# A nanobody against a DUF2116 family Zn-ribbon protein

The target, a DUF2116 family Zn-ribbon domain-containing protein from Bacteroidota, or possibly one domain of it: MGDTRKCLECGSEIYGRVDKKFCSDQCRNTYNNRIHADSNAYIRKVNYLLRKNRRILEELLEHTEKDARRVHKSKLTDKGFSFDYYTNIYKTKSNKYYYFSYEYGFTKLDDDYFTVVKREDYLK

The starting binder, a 126-residue nanobody: EVQLLESGGGLVQAGDSLRLSCAASGRTISNYPMGWFRQAPGKEREFVAAIKGNSGKTYYADSVKGRFTISRDNAKNTVYLQMNSLKPEDTAIYYCAAGPPGISILSDDEDDYDYWGQGTQVTVSS

Predicted starting complex, target first:
């Protein structure tokens, strides 16, 4: 009795079933579209950065001949590499961390150098 | 986990050859990056040779290039170090090491290796 049920989008009173949350299909659609739009944009941004990071690391490995895959940080930052996002991490027993964007990854060395690697069994 | 056991060490004369074996157990090591390191008395452990998982690509320290060969026999789950034209400065304890499985790395950094054998002594007299 004490509860006035209101539409989650427009605030108008709702009549009917107790589980009804919107006064109309239009309000339900507007509400759902609004709530998901920011989440979808953020997800797309993170996916873009992960794919960009993967492509940068892939390109760096294509140009290494002797497996001296040591690259200076500028080779990453000049291409717009983001250090904020990874898909997964592998930690060695000596506390060395490999950070992956899918099957390509890196580990930090001294003096702003990095070793770039690939996981050969990632996609199997 | 993988367990590594080196064998084949011993006392030899300068100019001789020797083959070290690293037998792995617990896991198949075919996709593991593998390496050999050595430590002479009073010195830090140093890189000798590395081999990638699956591809068989190799990398050597300058001091052993052309004399030492790392190889892999996946049927025996074993990695070898063939050491030719041995010199007194090759005297050391030789360690076999295995890195992260499935990662395509050819590394001279001991911090990239998670699993280590107990070592086998190689002594080269002049």
């Amino acid at each position: 009795m004490g509860d006035t049920r209101k539409c989650l989008e427009c605030g108008s009173e709702i009549y009917g079933r107790v589980d009804k949350k919107f006064c109309s299909d239009q309000c339900r659609n507007t509400y759902n579209n609004r709530i998901h739009a920011d989440s979808n944009a953020y997800i797309r941004k993170v996916n873009y950065l992960l794919r960009k990071n993967r492509r940068i690391l892939e390109e760096l490995l294509e140009h290494t001949e002797k497996d001296a895959r040591r690259v200076h940080k500028s080779k990453l930052t000049d291409k717009g590499f983001s250090f904020d996002y990874y898909t997964n991490i592998y930690k060695t027993k000596s506390n060395k961390y490999y950070y992956f964007s899918y099957e390509y990854g890196f580990t930090k060395l001294d003096d702003d150098y990095f070793t770039v690697v690939k996981r050969e069994d990632y996609l199997k | 986990e993988v367990q590594l056991l080196e064998s084949g060490g011993g006392l030899v004369q300068a100019g001789d050859s020797l083959r070290l074996s690293c037998a792995a157990s617990g896991r198949t090591i075919s996709n593991y990056p593998m390496g050999w390191f050595r430590q002479a008395p009073g010195k830090e452990r140093e890189f000798v040779a590395a081999i990638k998982g699956n591809s068989g690509k190799t990398y050597y320290a300058d001091s052993v290039k052309g004399r030492f060969t790392i190889s892999r026999d996946n049927a025996k789950n074993t990695v070898y170090l063939q050491m030719n034209s041995l010199k007194p400065e090759d005297t050391a304890i030789y360690y076999c090491a295995a890195g992260p499985p499935g990662i395509s790395i050819l590394s001279d950094d001991e911090d990239d290796y998670d699993y280590w054998g107990q070592g086998t002594q190689v002594t080269v007299s002049s």

The target site spans strands carrying R70, Y90, T92, K96, Y98, F100, T115, V117 and K118, and loops carrying K66 to A68, K93, S94 and R119 to K124. Numbering is sequential along each chain, with no antibody scheme.

All structures and binding effects here are model predictions, and experiments could show something different. Each step mutates the parent, the best design so far. The first parent is the starting nanobody, which the model cannot place on the target with confidence.

## CDR2, CDR3 and the target's loops

Step 1 makes N54K in CDR2 with S104L and D114E in CDR3, and predicted binding is essentially unchanged. Neither design settles into a reliable pose, so there are no contacts to interpret. The parent stays.

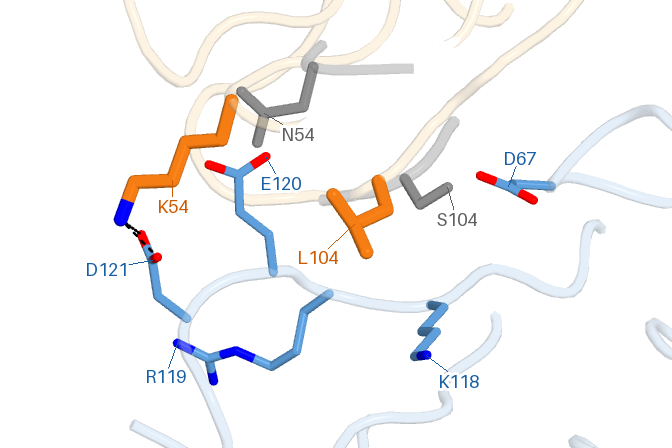
S104L and N54K near target D67 and K118 to D121, with old side chains gray, new ones orange and target residues blue. These views use one predicted model apiece and draw its polar contacts as dashes; a bond that most other predictions lack is treated as absent in the text.

Step 2 combines G53P, S104L, L106D and D114E, and is expected to enhance affinity greatly. A defined complex appears. L104 rests against target D67, K118 and E120 and forms a main-chain hydrogen bond with K118. D106 makes a salt bridge to target K66, while E114 hydrogen-bonds to target T92 and S94 and pairs with K96. P53 only grazes target E120, though proline may stiffen CDR2. S104L and D114E were not enough in step 1, so the combination seems to matter. This becomes the parent.

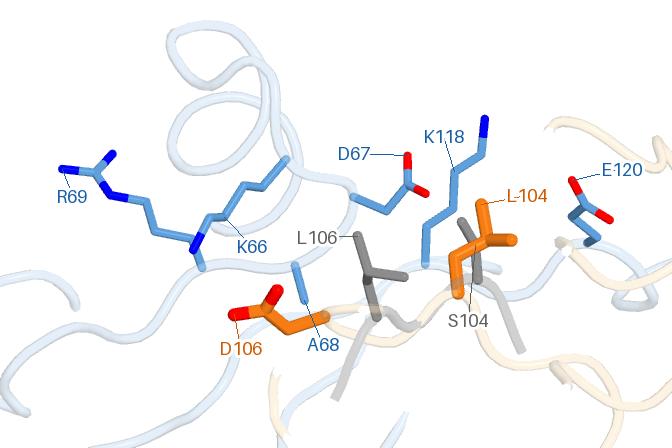
S104L and L106D beside target K66 to R69, K118 and E120.

Step 3 reverts P53G, L104S and E114D, and predicted binding is reduced. The pose is no longer dependable. This variant is the starting nanobody with only L106D, so that aspartate cannot establish the interface alone.

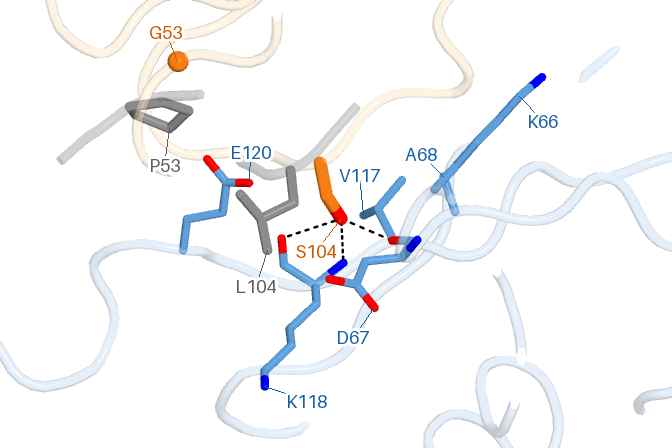
L104S and P53G with target K66 to A68, V117, K118 and E120.

## CDR3 and the aromatic strand surface

With K52Y, P100F and D106S in step 4, the modelled interaction gets much weaker, and no clear pose survives. In the parent, K52 pairs with target D67, D106 with target K66, and P100 lies against target Y90 and Y98. Removing those charges while replacing a compact, rigid proline with a large ring offers several plausible causes, which this step cannot separate.

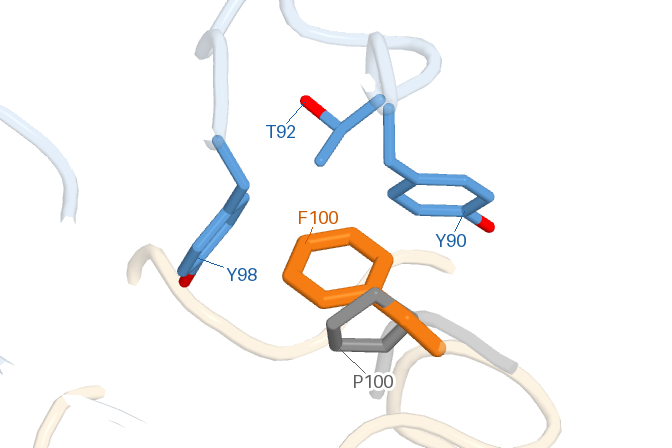
P100F beside target Y90, T92 and Y98.

Step 5, carrying N54H, S55P and I105L, is a poorer predicted binder. H54 and P55 remain marginal at target E120, and L105 turns a light touch on target Y98 into real packing. Elsewhere, I103 and E114 gain contact with target Y90, but P100 leaves Y98, D108 loses its salt bridge to K66, and E114 loses its hydrogen bond to T92. The new packing may come at the cost of shifting the loop.

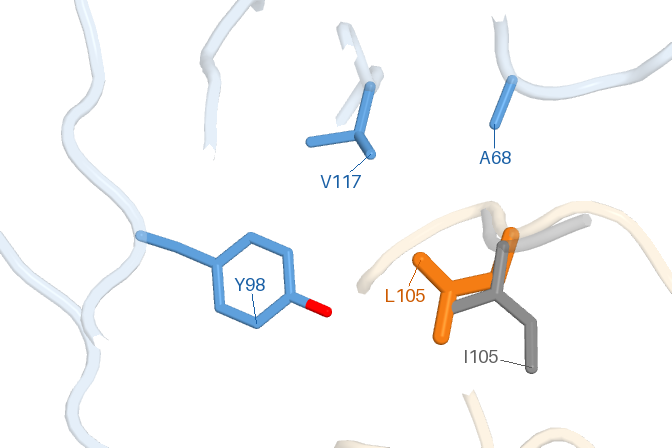
I105L near target A68, Y98 and V117.

Step 6 introduces I103V, I105V and D106N, leaving predicted binding about the same. I103 covers target Y98, F100 and V117, whereas the shorter valine reaches only V117. V105 remains peripheral. N106 trades the salt bridge to target K66 for packing and hydrogen bonds to the backbone of target D67 and A68. Binder D109 and D112 pick up target R70, while Y59, L104 and D108 each give up a contact. Gains and losses appear to cancel, and the step 2 parent stays.

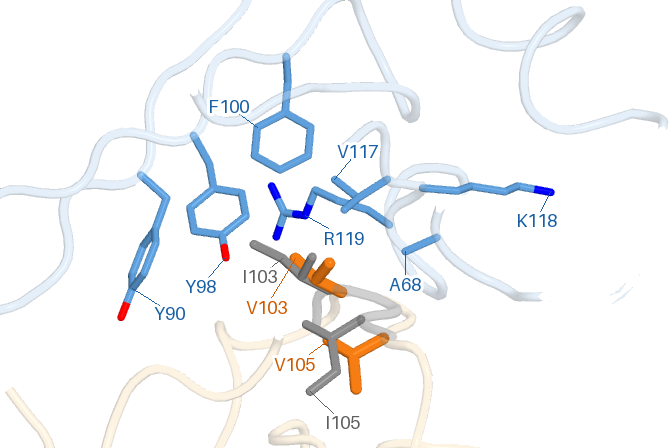
I103V and I105V with target A68, Y90, Y98, F100 and V117 to R119.

## The target's T92 to K96 turn and neighboring strands

Step 7 makes E114Y and Y115D, which together are expected to reduce affinity. Y114 lies against target T92, K96 and Y98 and hydrogen-bonds to Y98, but lacks the glutamate's bonds to T92 and S94 and its salt bridge to K96. D115 replaces packing on target K93 with a salt bridge. Farther off, D109 gains target R70 while Y59, L104 and D106 lose contacts. A carboxylate at 114 probably suits this polar turn better than a ring.

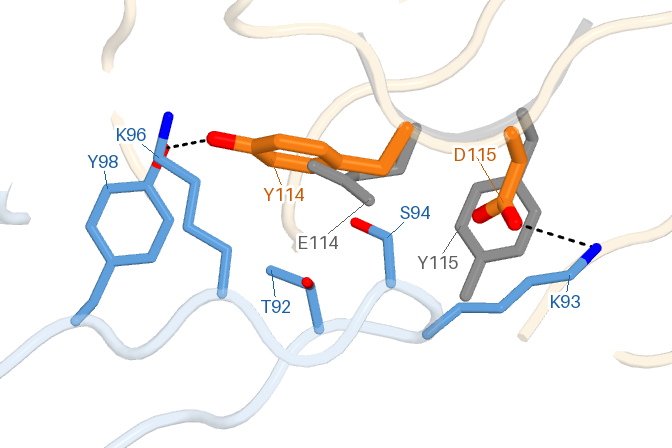
E114Y and Y115D at target T92 to S94, K96 and Y98.

In step 8, P101L, I103W and D108V reduce predicted binding sharply, and the model cannot place the nanobody. The parent has P101 on target Y90, I103 on the hydrophobic strand surface and D108 paired with target K66. Tryptophan may be too large for the isoleucine's place, although the other changes could contribute.

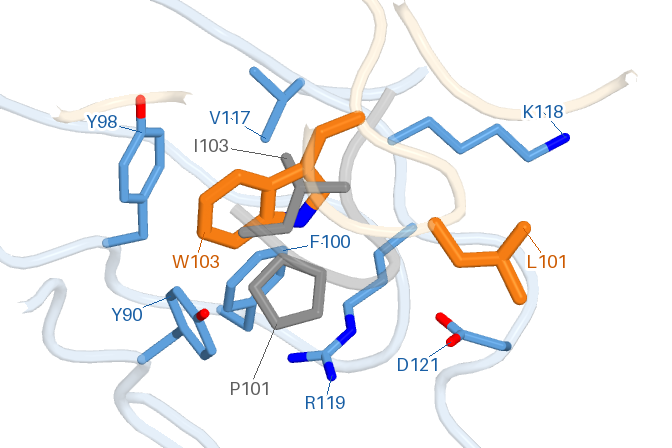
I103W and P101L near target Y90, Y98, F100, V117 to R119 and D121.

Step 9 pairs S55M with Y115H, and the modelled interaction gets weaker. M55 loses the serine's slight contact with target E120, and H115 only brushes target K93, where tyrosine packed. Neighboring E114 loses its hydrogen bonds to target T92 and S94, despite gains for I103 at Y90 and D112 at Y98. Tyrosine on the lysine's aliphatic stem may help hold E114 in position.

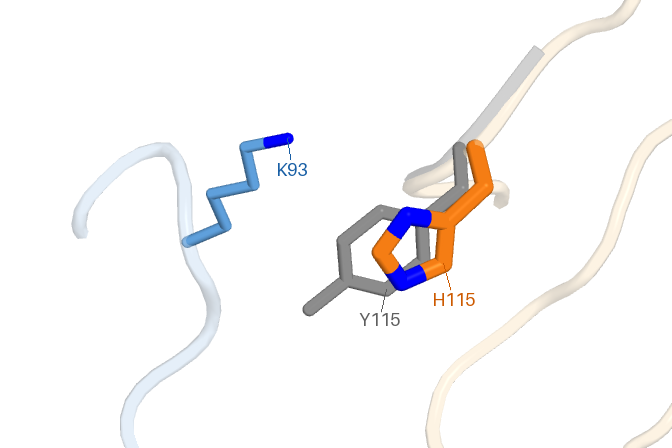
Y115H beside target K93.

N54F and I103M make step 10 a far poorer predicted binder, without a credible pose. Phenylalanine puts a nonpolar ring near charged target E120 and K124, which N54 touches lightly. Methionine is hydrophobic, but may lack the branched shape that seats I103 on target Y98, F100 and V117. Either could be responsible.

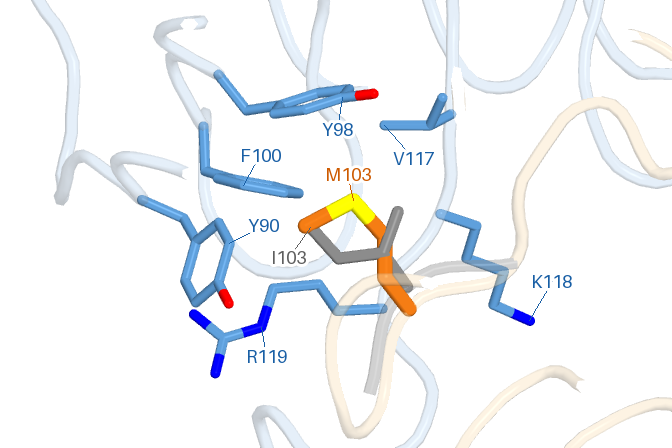
I103M with target Y90, Y98, F100 and V117 to R119.

## Around target K66 and along CDR3

Step 11 introduces S107Y and D108W, and predicted binding is improved. S107 has no lasting contact, whereas Y107 packs against target D67 and hydrogen-bonds to it. W108 exchanges the salt bridge to target K66 for packing, and I103 extends onto target Y90. Added contact surface probably helps, though neither ring can be credited alone. This is the new parent.

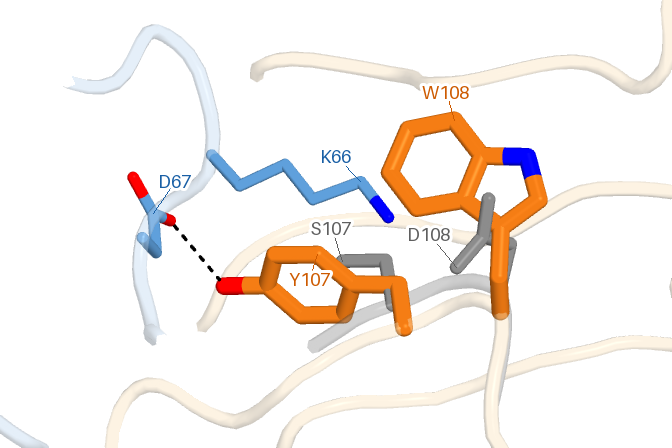
D108W and S107Y at target K66 and D67.

Step 12 brings P100R, Y107A, D111E and Y115D, and is expected to reduce affinity severely. The pose becomes uncertain. The mutations remove the proline on target Y90 and Y98 and the tyrosines on target D67 and K93. D111 bonds to target K96 through its backbone, which glutamate could in principle preserve. The lost packing, along with a positive arginine near a lysine-rich stretch, seems the likelier problem.

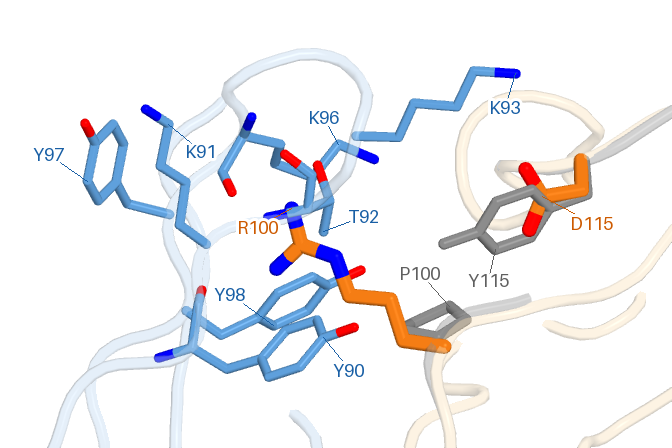
P100R and Y115D, laid onto the parent's pose, with target Y90 to K93 and K96 to Y98.

With P101E, G102D and Y107A in step 13, the modelled interaction again gets far weaker and has no reliable geometry. Proline on target Y90 and tyrosine on target D67 both go. G102 makes a main-chain hydrogen bond with target E120, a close approach where aspartate could introduce both crowding and charge repulsion.

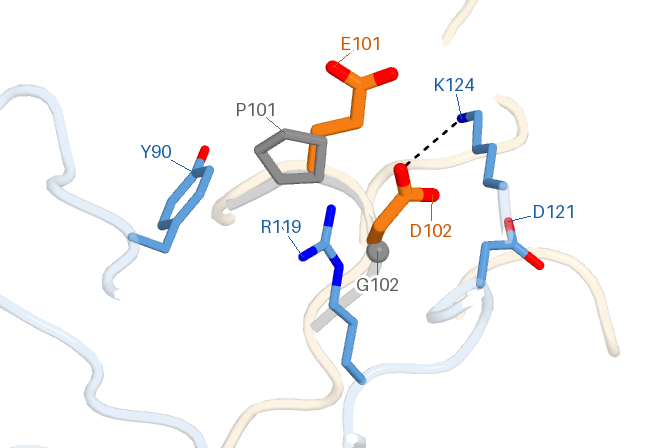
G102D and P101E near target Y90, R119, D121 and K124.

Step 14 reverts L104S and E114D, and predicted binding falls steeply. As in step 3, the pose dissolves, this time with P53 retained. Serine could still offer a backbone bond to target K118, but cannot reproduce leucine's packing on D67, K118 and E120. Aspartate keeps the charge at 114, with less reach toward target T92 and S94.

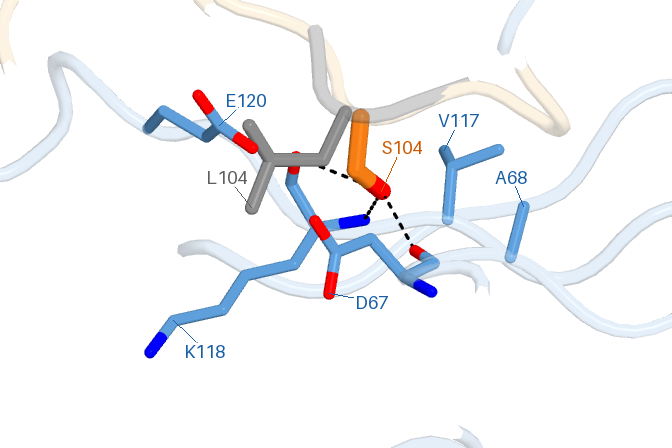
L104S with target D67, A68, V117, K118 and E120.

Step 15, with P53H, N54L, W108D and E114D, is a much poorer predicted binder. H53 and L54 both pack on target E120, with H53 adding a hydrogen bond, and D108 restores the salt bridge to target K66. D114 still bonds to target T92 and S94, though not to the S94 backbone, and Y107 comes off target D67. These contacts do not explain so large a drop. Since a pose survives with D114, L104S is the likelier cause of its loss in step 14.

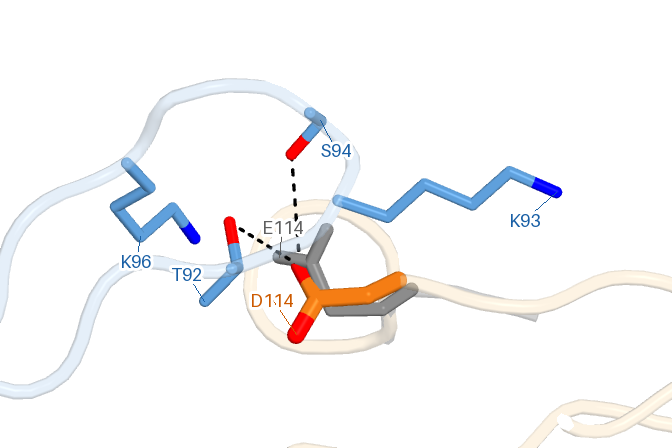
E114D at target T92 to S94 and K96.

Step 16 combines P101E, D106L and W108D, and is expected to enhance affinity. D106 by now only skims target K66 and A68, whereas leucine nestles among K66, A68, R70 and T115. D108 both packs on K66 and pairs with it, and Y107 moves from target D67 to K66. E101 bonds to target Y90 through its backbone, although its charge sits close to target D121, and D112 loses a salt bridge to target K96. Leucine's broader packing is a plausible source of the gain. This becomes the parent, and its tolerance of E101 points toward G102D or Y107A as the trouble in step 13.

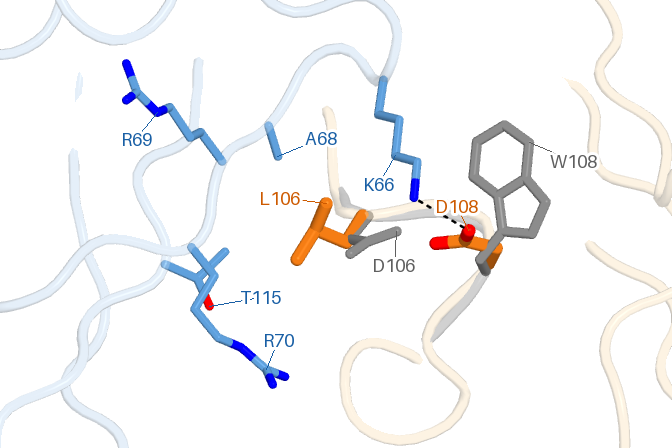
D106L and W108D with target K66, A68 to R70 and T115.

## CDR2 and the target's acidic residues

Step 17 makes T28S in CDR1 with K52T and N54K in CDR2, and the modelled interaction gets stronger. Position 28 has no steady contact before or after. T52 gives up the salt bridge to target D67 and only grazes D67 and E120. Where N54 hydrogen-bonded to target E120, K54 packs on it and bonds through its backbone. S55 gains a hydrogen bond to E120, and E101 settles onto target Y90, clear of D121. Moving the positive charge may seat CDR2 better beside this acidic loop. These mutations are kept.

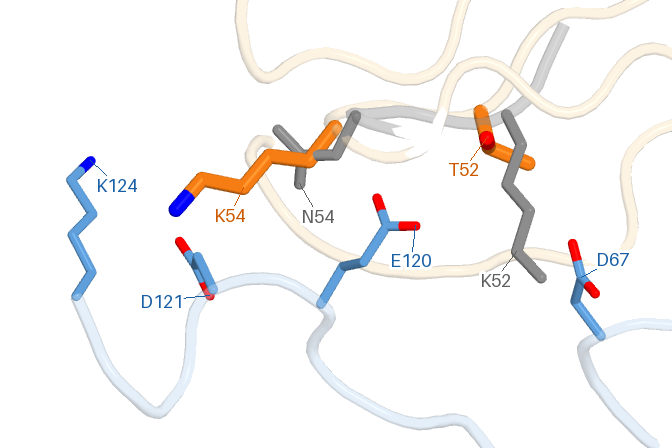
N54K and K52T near target D67, E120, D121 and K124.

## The whole interface

The step 17 design is the best overall, a far better predicted binder than the start, with a confidently modelled interface. It carries T28S, K52T, G53P, N54K, P101E, S104L, S107Y and D114E, while positions 106 and 108 have returned to their original residues.

Its sequence: EVQLLESGGGLVQAGDSLRLSCAASGRSISNYPMGWFRQAPGKEREFVAAITPKSGKTYYADSVKGRFTISRDNAKNTVYLQMNSLKPEDTAIYYCAAGPEGILILYDDEDDYEYWGQGTQVTVSS

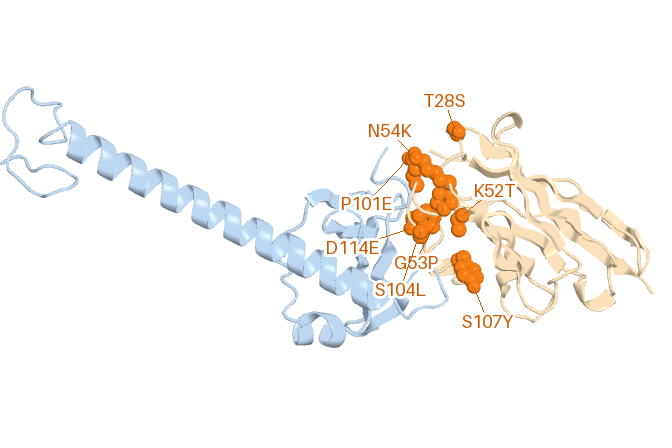
The final complex, with the target pale blue, the binder pale orange and side chains that differ from the start as orange spheres.

The predictions favor a CDR3 with a compact hydrophobic center. Binder P100 and I103 cover target Y90 and Y98, with I103 also reaching F100 and V117, and valine at 103 is tolerated in one combination. G102 and L104 make main-chain bonds to target E120 and K118, with glycine and leucine the favored residues. L106 fills the patch by target A68 and T115.

Around that center, the predictions favor acids facing the target's basic residues: D108 at K66, D109 and D112 at R70, and E114 at K96, where it also bonds to T92 and S94. Tyrosines at 107 and 115 lie against target K66 and K93. On the acidic side, binder K54 and S55 meet E120, Y59 meets D67, and N31 meets D121.

The changes to avoid, all judged from combined mutations, are large side chains at 100, aspartate at 102, tryptophan or methionine at 103, serine at 104, alanine at 107, and replacement of E114 or Y115. Salt bridges at 52 and 106 appear dispensable when the neighboring residues fit well.